Student: A phenylalanine on one of the target's helices meets side chains from three binder helices at once. The target is a flavodoxin domain-containing protein from Caldisericum exile, and the binder is an 84-residue minibinder.

Target sequence: MNEIAVYFSGTGKNKLLGEAIKEIRDCKILEIKDNLKRNFFRDAFYTIIGKVVDIEPSTFDFDEFEKVFILTPIWASNIPFPMRSFIVKNRNALINKEIIFVSSSGFGERNKSVLTKLNEILGSVVEKALFVKEADVNSGKYRELLEKFLNEL

Starting binder: DDDLVDEIIDFLEDVQDEGFNAKEVLKVLDKVSEYAKNNKDAREVLKVAKKGLRKLIKKGKDDDKEAFADVVKTVKKKAKSLKK

The two are predicted to dock like this:
């Protein structure tokens, strides 16, 4: 009841992770949409330069929540610009919450560098993170990995 | 894959409209060109785009919106010729 999963999903894989967290934790779920047609070059460019764009929803009331799961793919070894945009616009509401990061990560990407960038955007340190390989999402193994991770929280 | 040329054009138009610096755009195109290496038309369009951007950077026109627009026009002309 005091937990929410906030996700951005480019290809649908992080939607699957978010839905599974909702089922396992019995928590609320929130989708972040930039409402832009996916374009490989623009998505990489905006993510690399850290562009902040209009996002739906722009702001959200986190008062009733103590724990926030942030779910997003990793683009260009960075936090995708839609999720960056949401976090920047809601930083004051998020700064005192327990943040847990879950991501369908690329193939052996530098997971530590992404957390460093997330910490900079949030202004706080994320201590708990799970990176799920795309192959494990595709095979269905992600559910077992999530259950184990979430039971240890 | 068939829409990579269109994505390049759309990207260049977006960054033109927002007025991004030619060096910033070229830097990203250099990083992401590998993903288009197996699409002949995308490779040709990217080659024209990078060449045009390098020329205006060399002339000190990194922030010149008209020079950037001329590069975009040249790239669009190349893309159109490939559809024939």
């Amino acid at each position: 009841m005091n937990e929410i999963a906030v996700y951005f999903s480019g290809t649908g894989k992080n939607k699957l992770l978010g839905e599974a967290i909702k089922e396992i934790r019995d928590c609320k779920i929130l989708e972040i949409k930039d409402n832009l047609k996916r374009n490989f070059f623009r998505d990489a460019f905006y993510t690399i330069i850290g562009k902040v764009v209009d996002i739906e929803p722009s702001t959200f009331d986190f008062d009733e929540f103590e724990k926030v799961f942030i779910l997003t793919p990793i683009w260009a070894s960075n936090i995708p610009f839609p999720m960056r945009s949401f976090i920047v616009k809601n930083r004051n509401a998020l700064i005192n919450k327990e943040i847990i990061f879950v991501s369908s990560s690329g193939f052996g990407e530098r997971n530590k560098s992404v957390l460093t960038k997330l910490n900079e955007i949030l202004g706080s340190v994320v201590e708990k993170a799970l990176f799920v390989k795309e192959a494990d999402v595709n095979s269905g193994k992600y559910r077992e990995l999530l259950e184990k991770f979430l039971n240890e929280l | 894959d068939d829409d990579l040329v269109d994505e390049i054009i759309d990207f260049l138009e977006d960054v033109q409209d927002e007025g991004f610096n030619a060096k910033e755009v070229l830097k990203v195109l250099d990083k992401v060109s590998e993903y288009a290496k197996n699409n002949k038309d995308a490779r040709e369009v990217l080659k024209v785009a990078k060449k045009g951007l390098r020329k205006l950077i060399k002339k000190g026109k990194d922030d010149d919106k008209e020079a950037f627009a001329d590069v975009v026009k040249t790239v669009k002309k190349k893309a159109k010729s490939l559809k024939k």

What surrounds that phenylalanine?

Tutor: It is target F41, which forms a hydrophobic patch with F40, F45, I48 and I49. The binder contacts it through E7, I8 and F11 on helix 1, V32 on helix 2 and L46 on helix 3. All structures and binding changes here are computed predictions, not measurements.

Student: The first design carries E7→Q and K27→R. Is the effect on affinity enhancing, neutral or detrimental?

Tutor: Enhancing, as predicted, so this becomes the parent sequence, the one we build on and compare against. Binder Q7 keeps the glutamate's backbone hydrogen bonds with target N39 and F40 and still lies against N39 and F41. On helix 2, K27 has no stable target contact, while R27 grazes target I48. Such similar contacts don't explain the gain, and neither substitution can take sole credit.

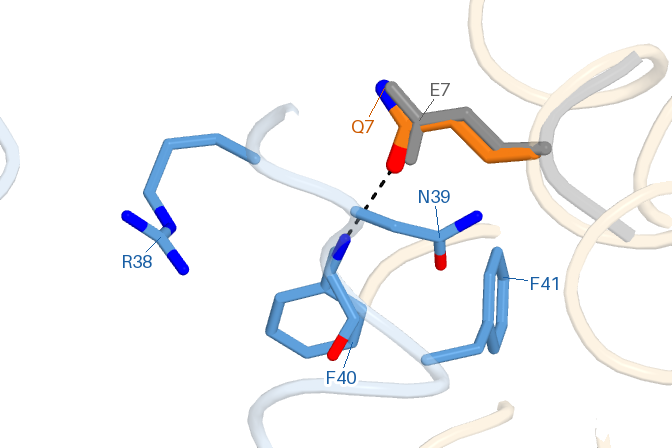
E7→Q beside target N39, F40 and F41, with the old side chain gray, the new one orange and target residues blue. Here and below, any dashes link polar atoms that lie close in one sampled model; some don't hold up in repeat predictions, and the text doesn't count them.

Student: Is L4→F with Q7→L bad news for binding?

Tutor: Yes, very bad news in the prediction, and the parent stays. There, binder L4 brushes target F41 and Q7 hydrogen-bonds to the backbone of target F40. The variant cannot be placed on the target with confidence. Leucine's side chain forms no hydrogen bonds, and phenylalanine may crowd the start of helix 1, so either could be responsible.

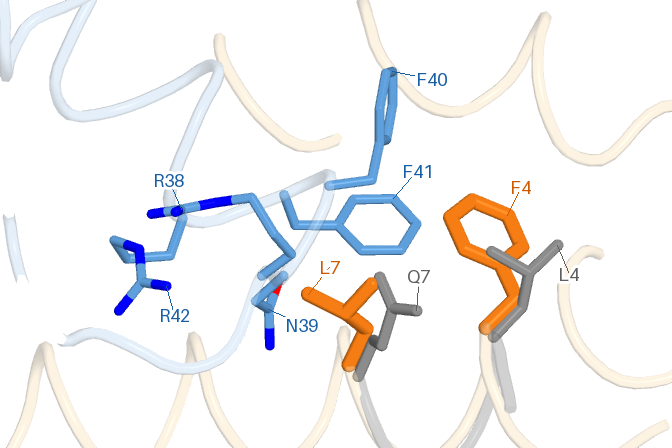
Q7→L and L4→F laid onto the parent's pose, near target N39, F40 and F41.

Student: Does the design with I8→L and V25→S enhance binding?

Tutor: No, it reduces predicted binding and is dropped. Binder L8 rests on target F41 as isoleucine does, but S25 on helix 2 hardly reaches target F45, which valine sits against. Binder V15 also leaves F45, and E18 loses its salt bridge to target K51, though new contacts form with target F40 and I48. A small polar serine plausibly covers an aromatic ring poorly.

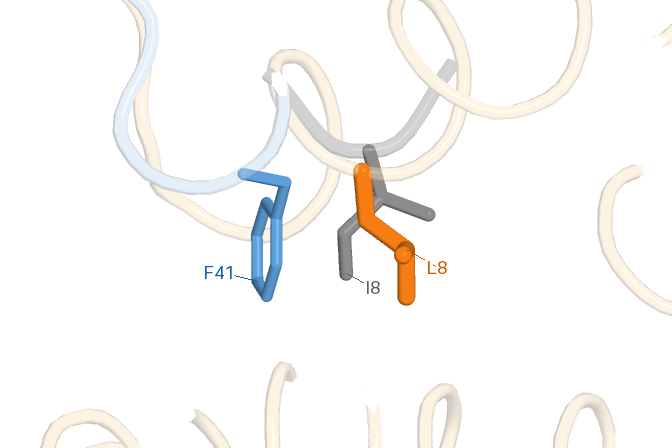
I8→L next to target F41.

Student: Will the target be bound less tightly after F11→Y and L46→A?

Tutor: Yes, far less tightly, as modelled, so neither is kept. Binder Y11 retains phenylalanine's contacts with target F41, R42 and F45, whereas A46 loses leucine's contact with F41. Binder L29 now meets that ring and D14 pairs with target R42, but contacts with target Y46 and I48 are lost. Alanine may leave a cavity, or the tyrosine hydroxyl may be costly to bury.

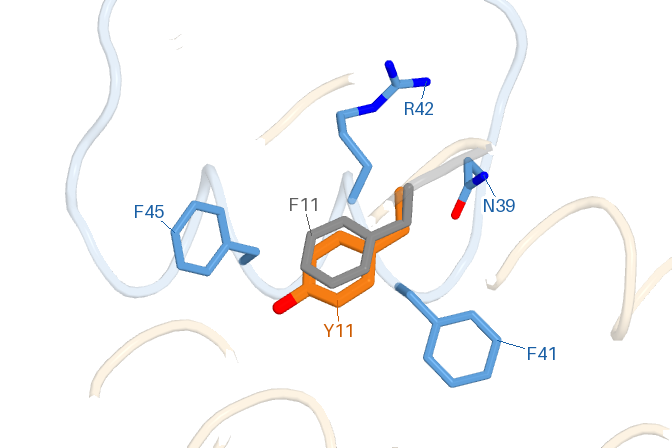
F11→Y among target F41, R42 and F45.

Student: What is the expected outcome of K31→W with L46→F?

Tutor: Probably diminished binding, so the parent stands. On helix 2, K31 only skims target I48, while W31 lies against target I48 and A76. Binder F46 still contacts target F41. However, binder E18 loses its hydrogen bond to target Y46, and E24 leaves target F45. The larger rings may disturb the fit even as they add contacts.

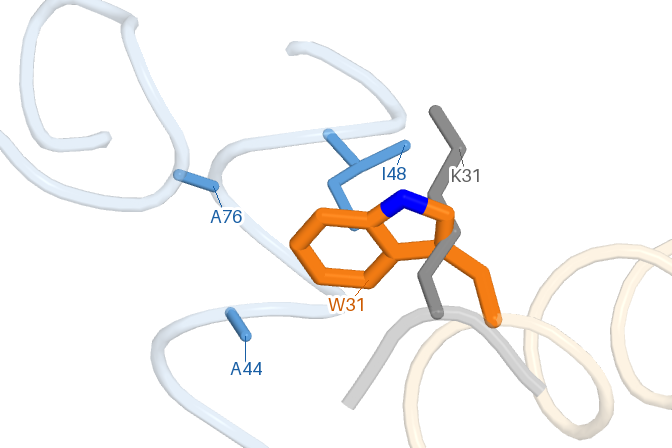
K31→W with target A44, I48 and A76.

Student: How would you classify Y35→K with F68→L: enhancing, neutral or detrimental?

Tutor: Enhancing, by prediction, and both join the parent sequence. On helix 2, K35 lies against target F40 as the tyrosine does, presumably through its hydrocarbon stem. Position 68 on helix 4 has no lasting target contact with either residue. Binder F20 adds contacts with target Y46 and K51, while V15 leaves target F45 and E18 loses its bond to Y46. The binder may settle a little differently, through either substitution.

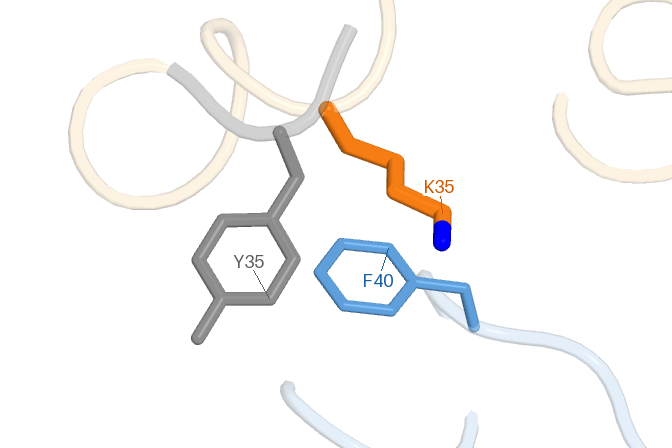
Y35→K beside target F40.

Student: Are E24→Q and V32→T bad news?

Tutor: No, neither good nor bad for predicted binding, and the parent is unchanged. Both helix 2 positions keep their partners: target F45 for residue 24, and target F40 and F41 for residue 32. Threonine has valine's branched shape, which may preserve the fit.

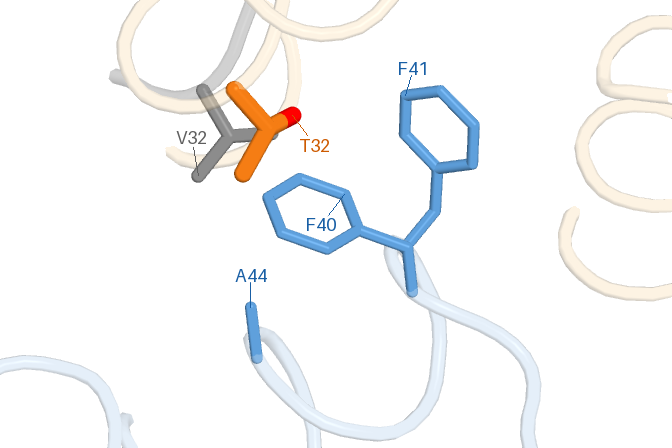
V32→T near target F40, F41 and A44.

Student: Does Q7→R with E18→K enhance binding?

Tutor: No, it sharply reduces modelled binding and is discarded. The binder shifts its pose. R7 abandons target N39, F40 and F41 for I48 and the backbone of I49, ending up near the positive target R84. Binder E18 pairs with target K51, but K18 merely grazes target I74. Charge repulsion and the lost polar anchors on helix 1 are plausible causes.

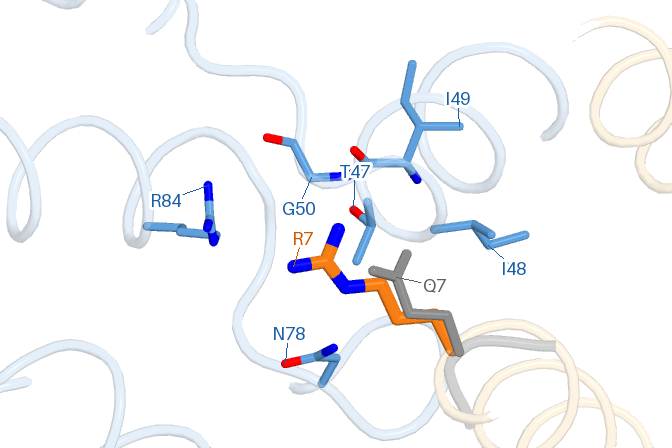
Q7→R near target I48, I49 and R84, with the parent laid onto the new pose.

Student: Will the target be held less tightly after E24→Q and K50→M?

Tutor: No, about equally tightly in the prediction, so we keep the parent. Binder Q24 contacts target F45 just as glutamate does, suggesting that this contact needs no negative charge. Position 50 on helix 3 makes no stable target contact either way.

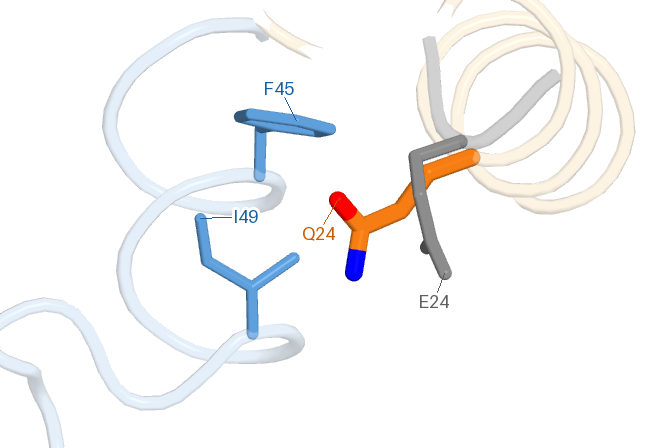
E24→Q beside target F45 and I49.

Student: What should we expect from L4→I with K23→R?

Tutor: Probably unchanged binding, and neither is carried forward. Binder I4 sits against target F41 where leucine only brushes it, and binder K35 reaches that ring too. Position 23 on helix 2 stays out of the interface. Extra contact does not necessarily improve a design.

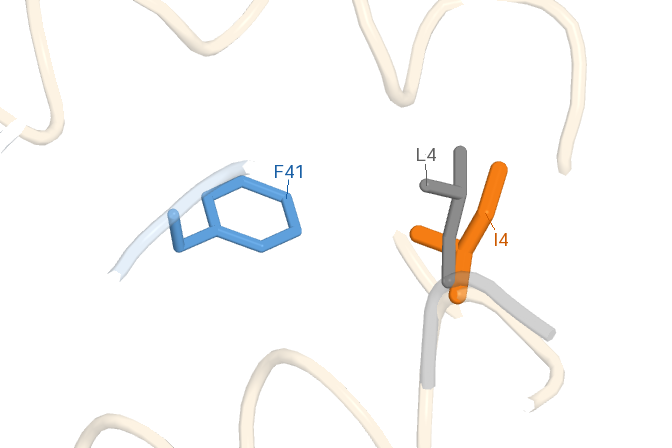
L4→I next to target F41.

Student: Is D2→Q with E24→R enhancing, neutral or detrimental?

Tutor: Neutral for computed affinity, so the parent remains. In the binder's opening loop, Q2 still touches target K37 but gives up aspartate's salt bridge. Binder R24 keeps target F45 and adds I49. Either both changes matter little or they offset each other.

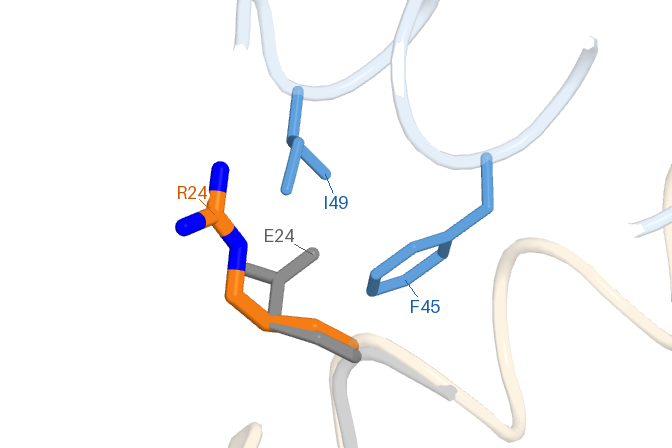
E24→R with target F45 and I49.

Student: Do K35→R and V45→I spell trouble for binding?

Tutor: No, predicted binding is about the same, and they aren't adopted. Binder R35 rests on target F40 like lysine, offering a similar long stem and positive tip. Binder position 45, on helix 3, has no persistent target contact before or after.

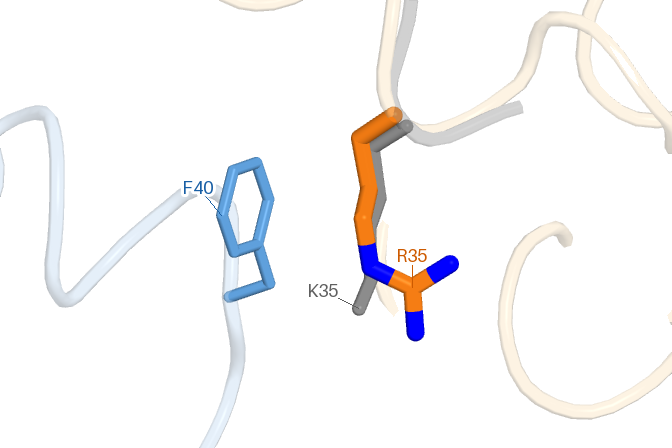
K35→R beside target F40.

Student: Does the design with D14→N and K35→Q bind better?

Tutor: No, modelled binding is essentially unaltered, and the parent stays. On helix 1, D14 lightly touches target R42 and Y46, while N14 hydrogen-bonds to Y46. Binder Q35 keeps target F40, but E18 loses its salt bridge to target K51. One polar contact may simply compensate for another.

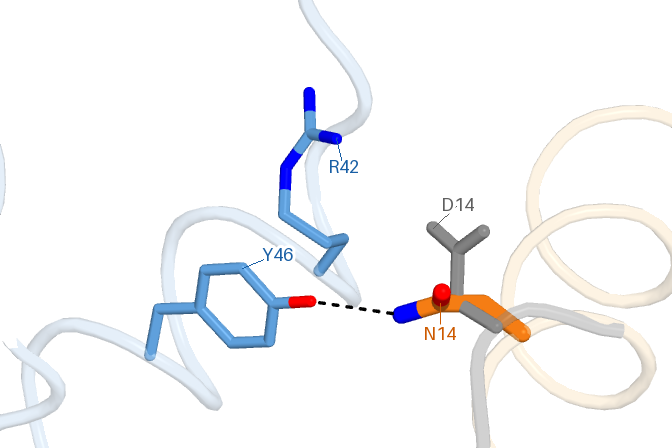
D14→N near target R42 and Y46.

Student: Will binding be less tight after F20→V and E24→Q?

Tutor: Yes, it is predicted to loosen, so both are left out. Binder F20, in the loop between helices 1 and 2, spans target F45, Y46, I49 and K51, whereas valine reaches only F45. Binder Q24 now just skims F45 and I49, V25 leaves F45, and E18 trades its salt bridge for a hydrogen bond to target Y46. Since E24→Q appears in two neutral designs, the missing ring is the likelier cause.

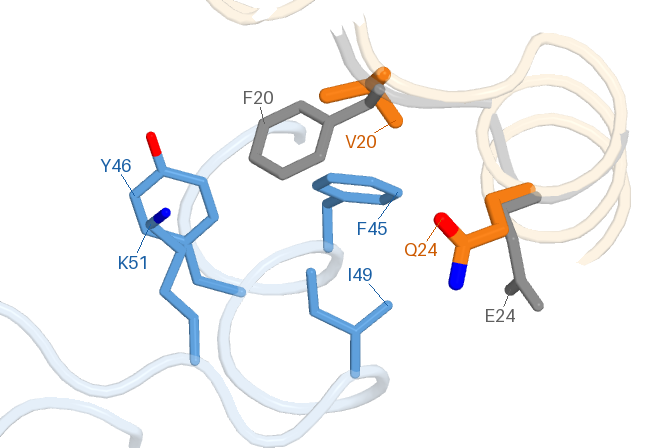
F20→V and E24→Q with target F45, Y46, I49 and K51.

Student: What is the expected result of D2→E with V25→H?

Tutor: Probably greatly diminished binding, and the parent is retained. Binder E2 lacks aspartate's salt bridge to target K37, H25 loses valine's contact with target F45, and binder F20 pulls away from target Y46 and K51. The neutral design containing D2→Q also lacks that bridge, so suspicion falls on histidine, which may be too bulky and polar here.

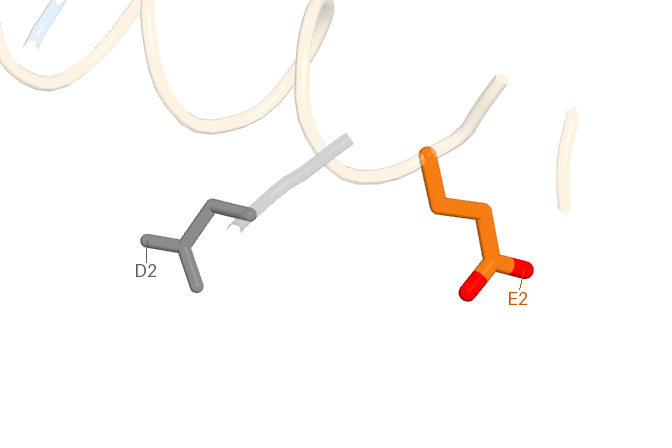
D2→E with the parent laid onto the new pose and no target residue close enough to draw.

Student: How do you classify F11→D with E24→H?

Tutor: Strongly detrimental in the prediction, and neither is kept. In the parent, binder F11 nestles among target F41, R42 and F45, and E24 lies against F45. The variant has no reliable placement, so its contacts can't be read. Position 24 accepts other residues in neutral designs, which points to the small, charged aspartate replacing a ring amid the hydrophobic patch.

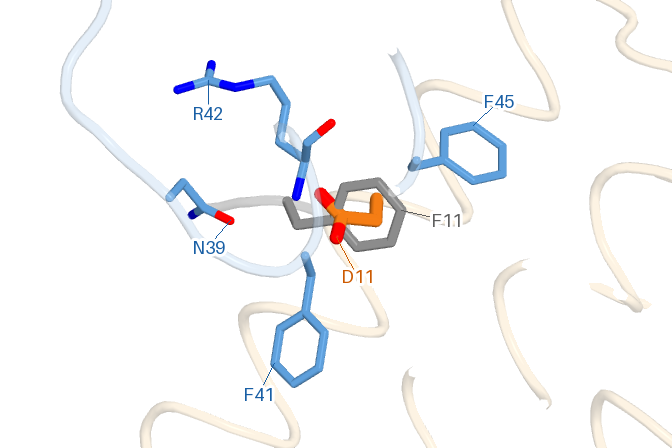
F11→D among target F41, R42 and F45.

Student: Which design is best overall?

Tutor: The current parent, carrying E7→Q, K27→R, Y35→K and F68→L. It is predicted to bind far better than the starting binder, with a confidently modelled interface.

Final binder: DDDLVDQIIDFLEDVQDEGFNAKEVLRVLDKVSEKAKNNKDAREVLKVAKKGLRKLIKKGKDDDKEALADVVKTVKKKAKSLKK

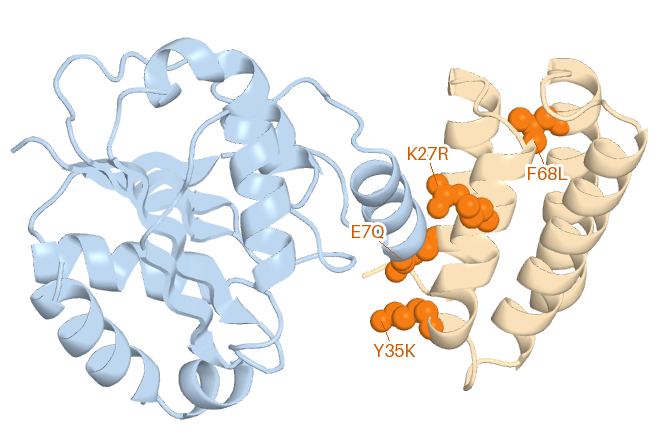
The final complex, with the target pale blue, the binder pale orange and side chains that differ from the start as orange spheres.

Student: So what does this target want from a binder?

Tutor: The predictions favor well-fitted hydrophobic cover for its phenylalanines. Binder I8, F11, V32 and L46 surround target F41, while binder F11, F20, V25 and V28 cover target F45. Because the substitutions come in pairs, individual preferences are inferences, but they suggest phenylalanine at binder positions 11 and 20, a compact nonpolar residue at 25 and leucine at 46.

At the rim, they favor binder Q7 hydrogen-bonding to the target backbone and an acidic residue at 18 facing target K51. Binder positions 24 and 35 accept several long polar side chains, and 32 tolerates threonine. They disfavor shrinking the central side chains or making 11 and 25 polar, adding rings at 31 and 46 together, and placing positive charges at 7 and 18 together.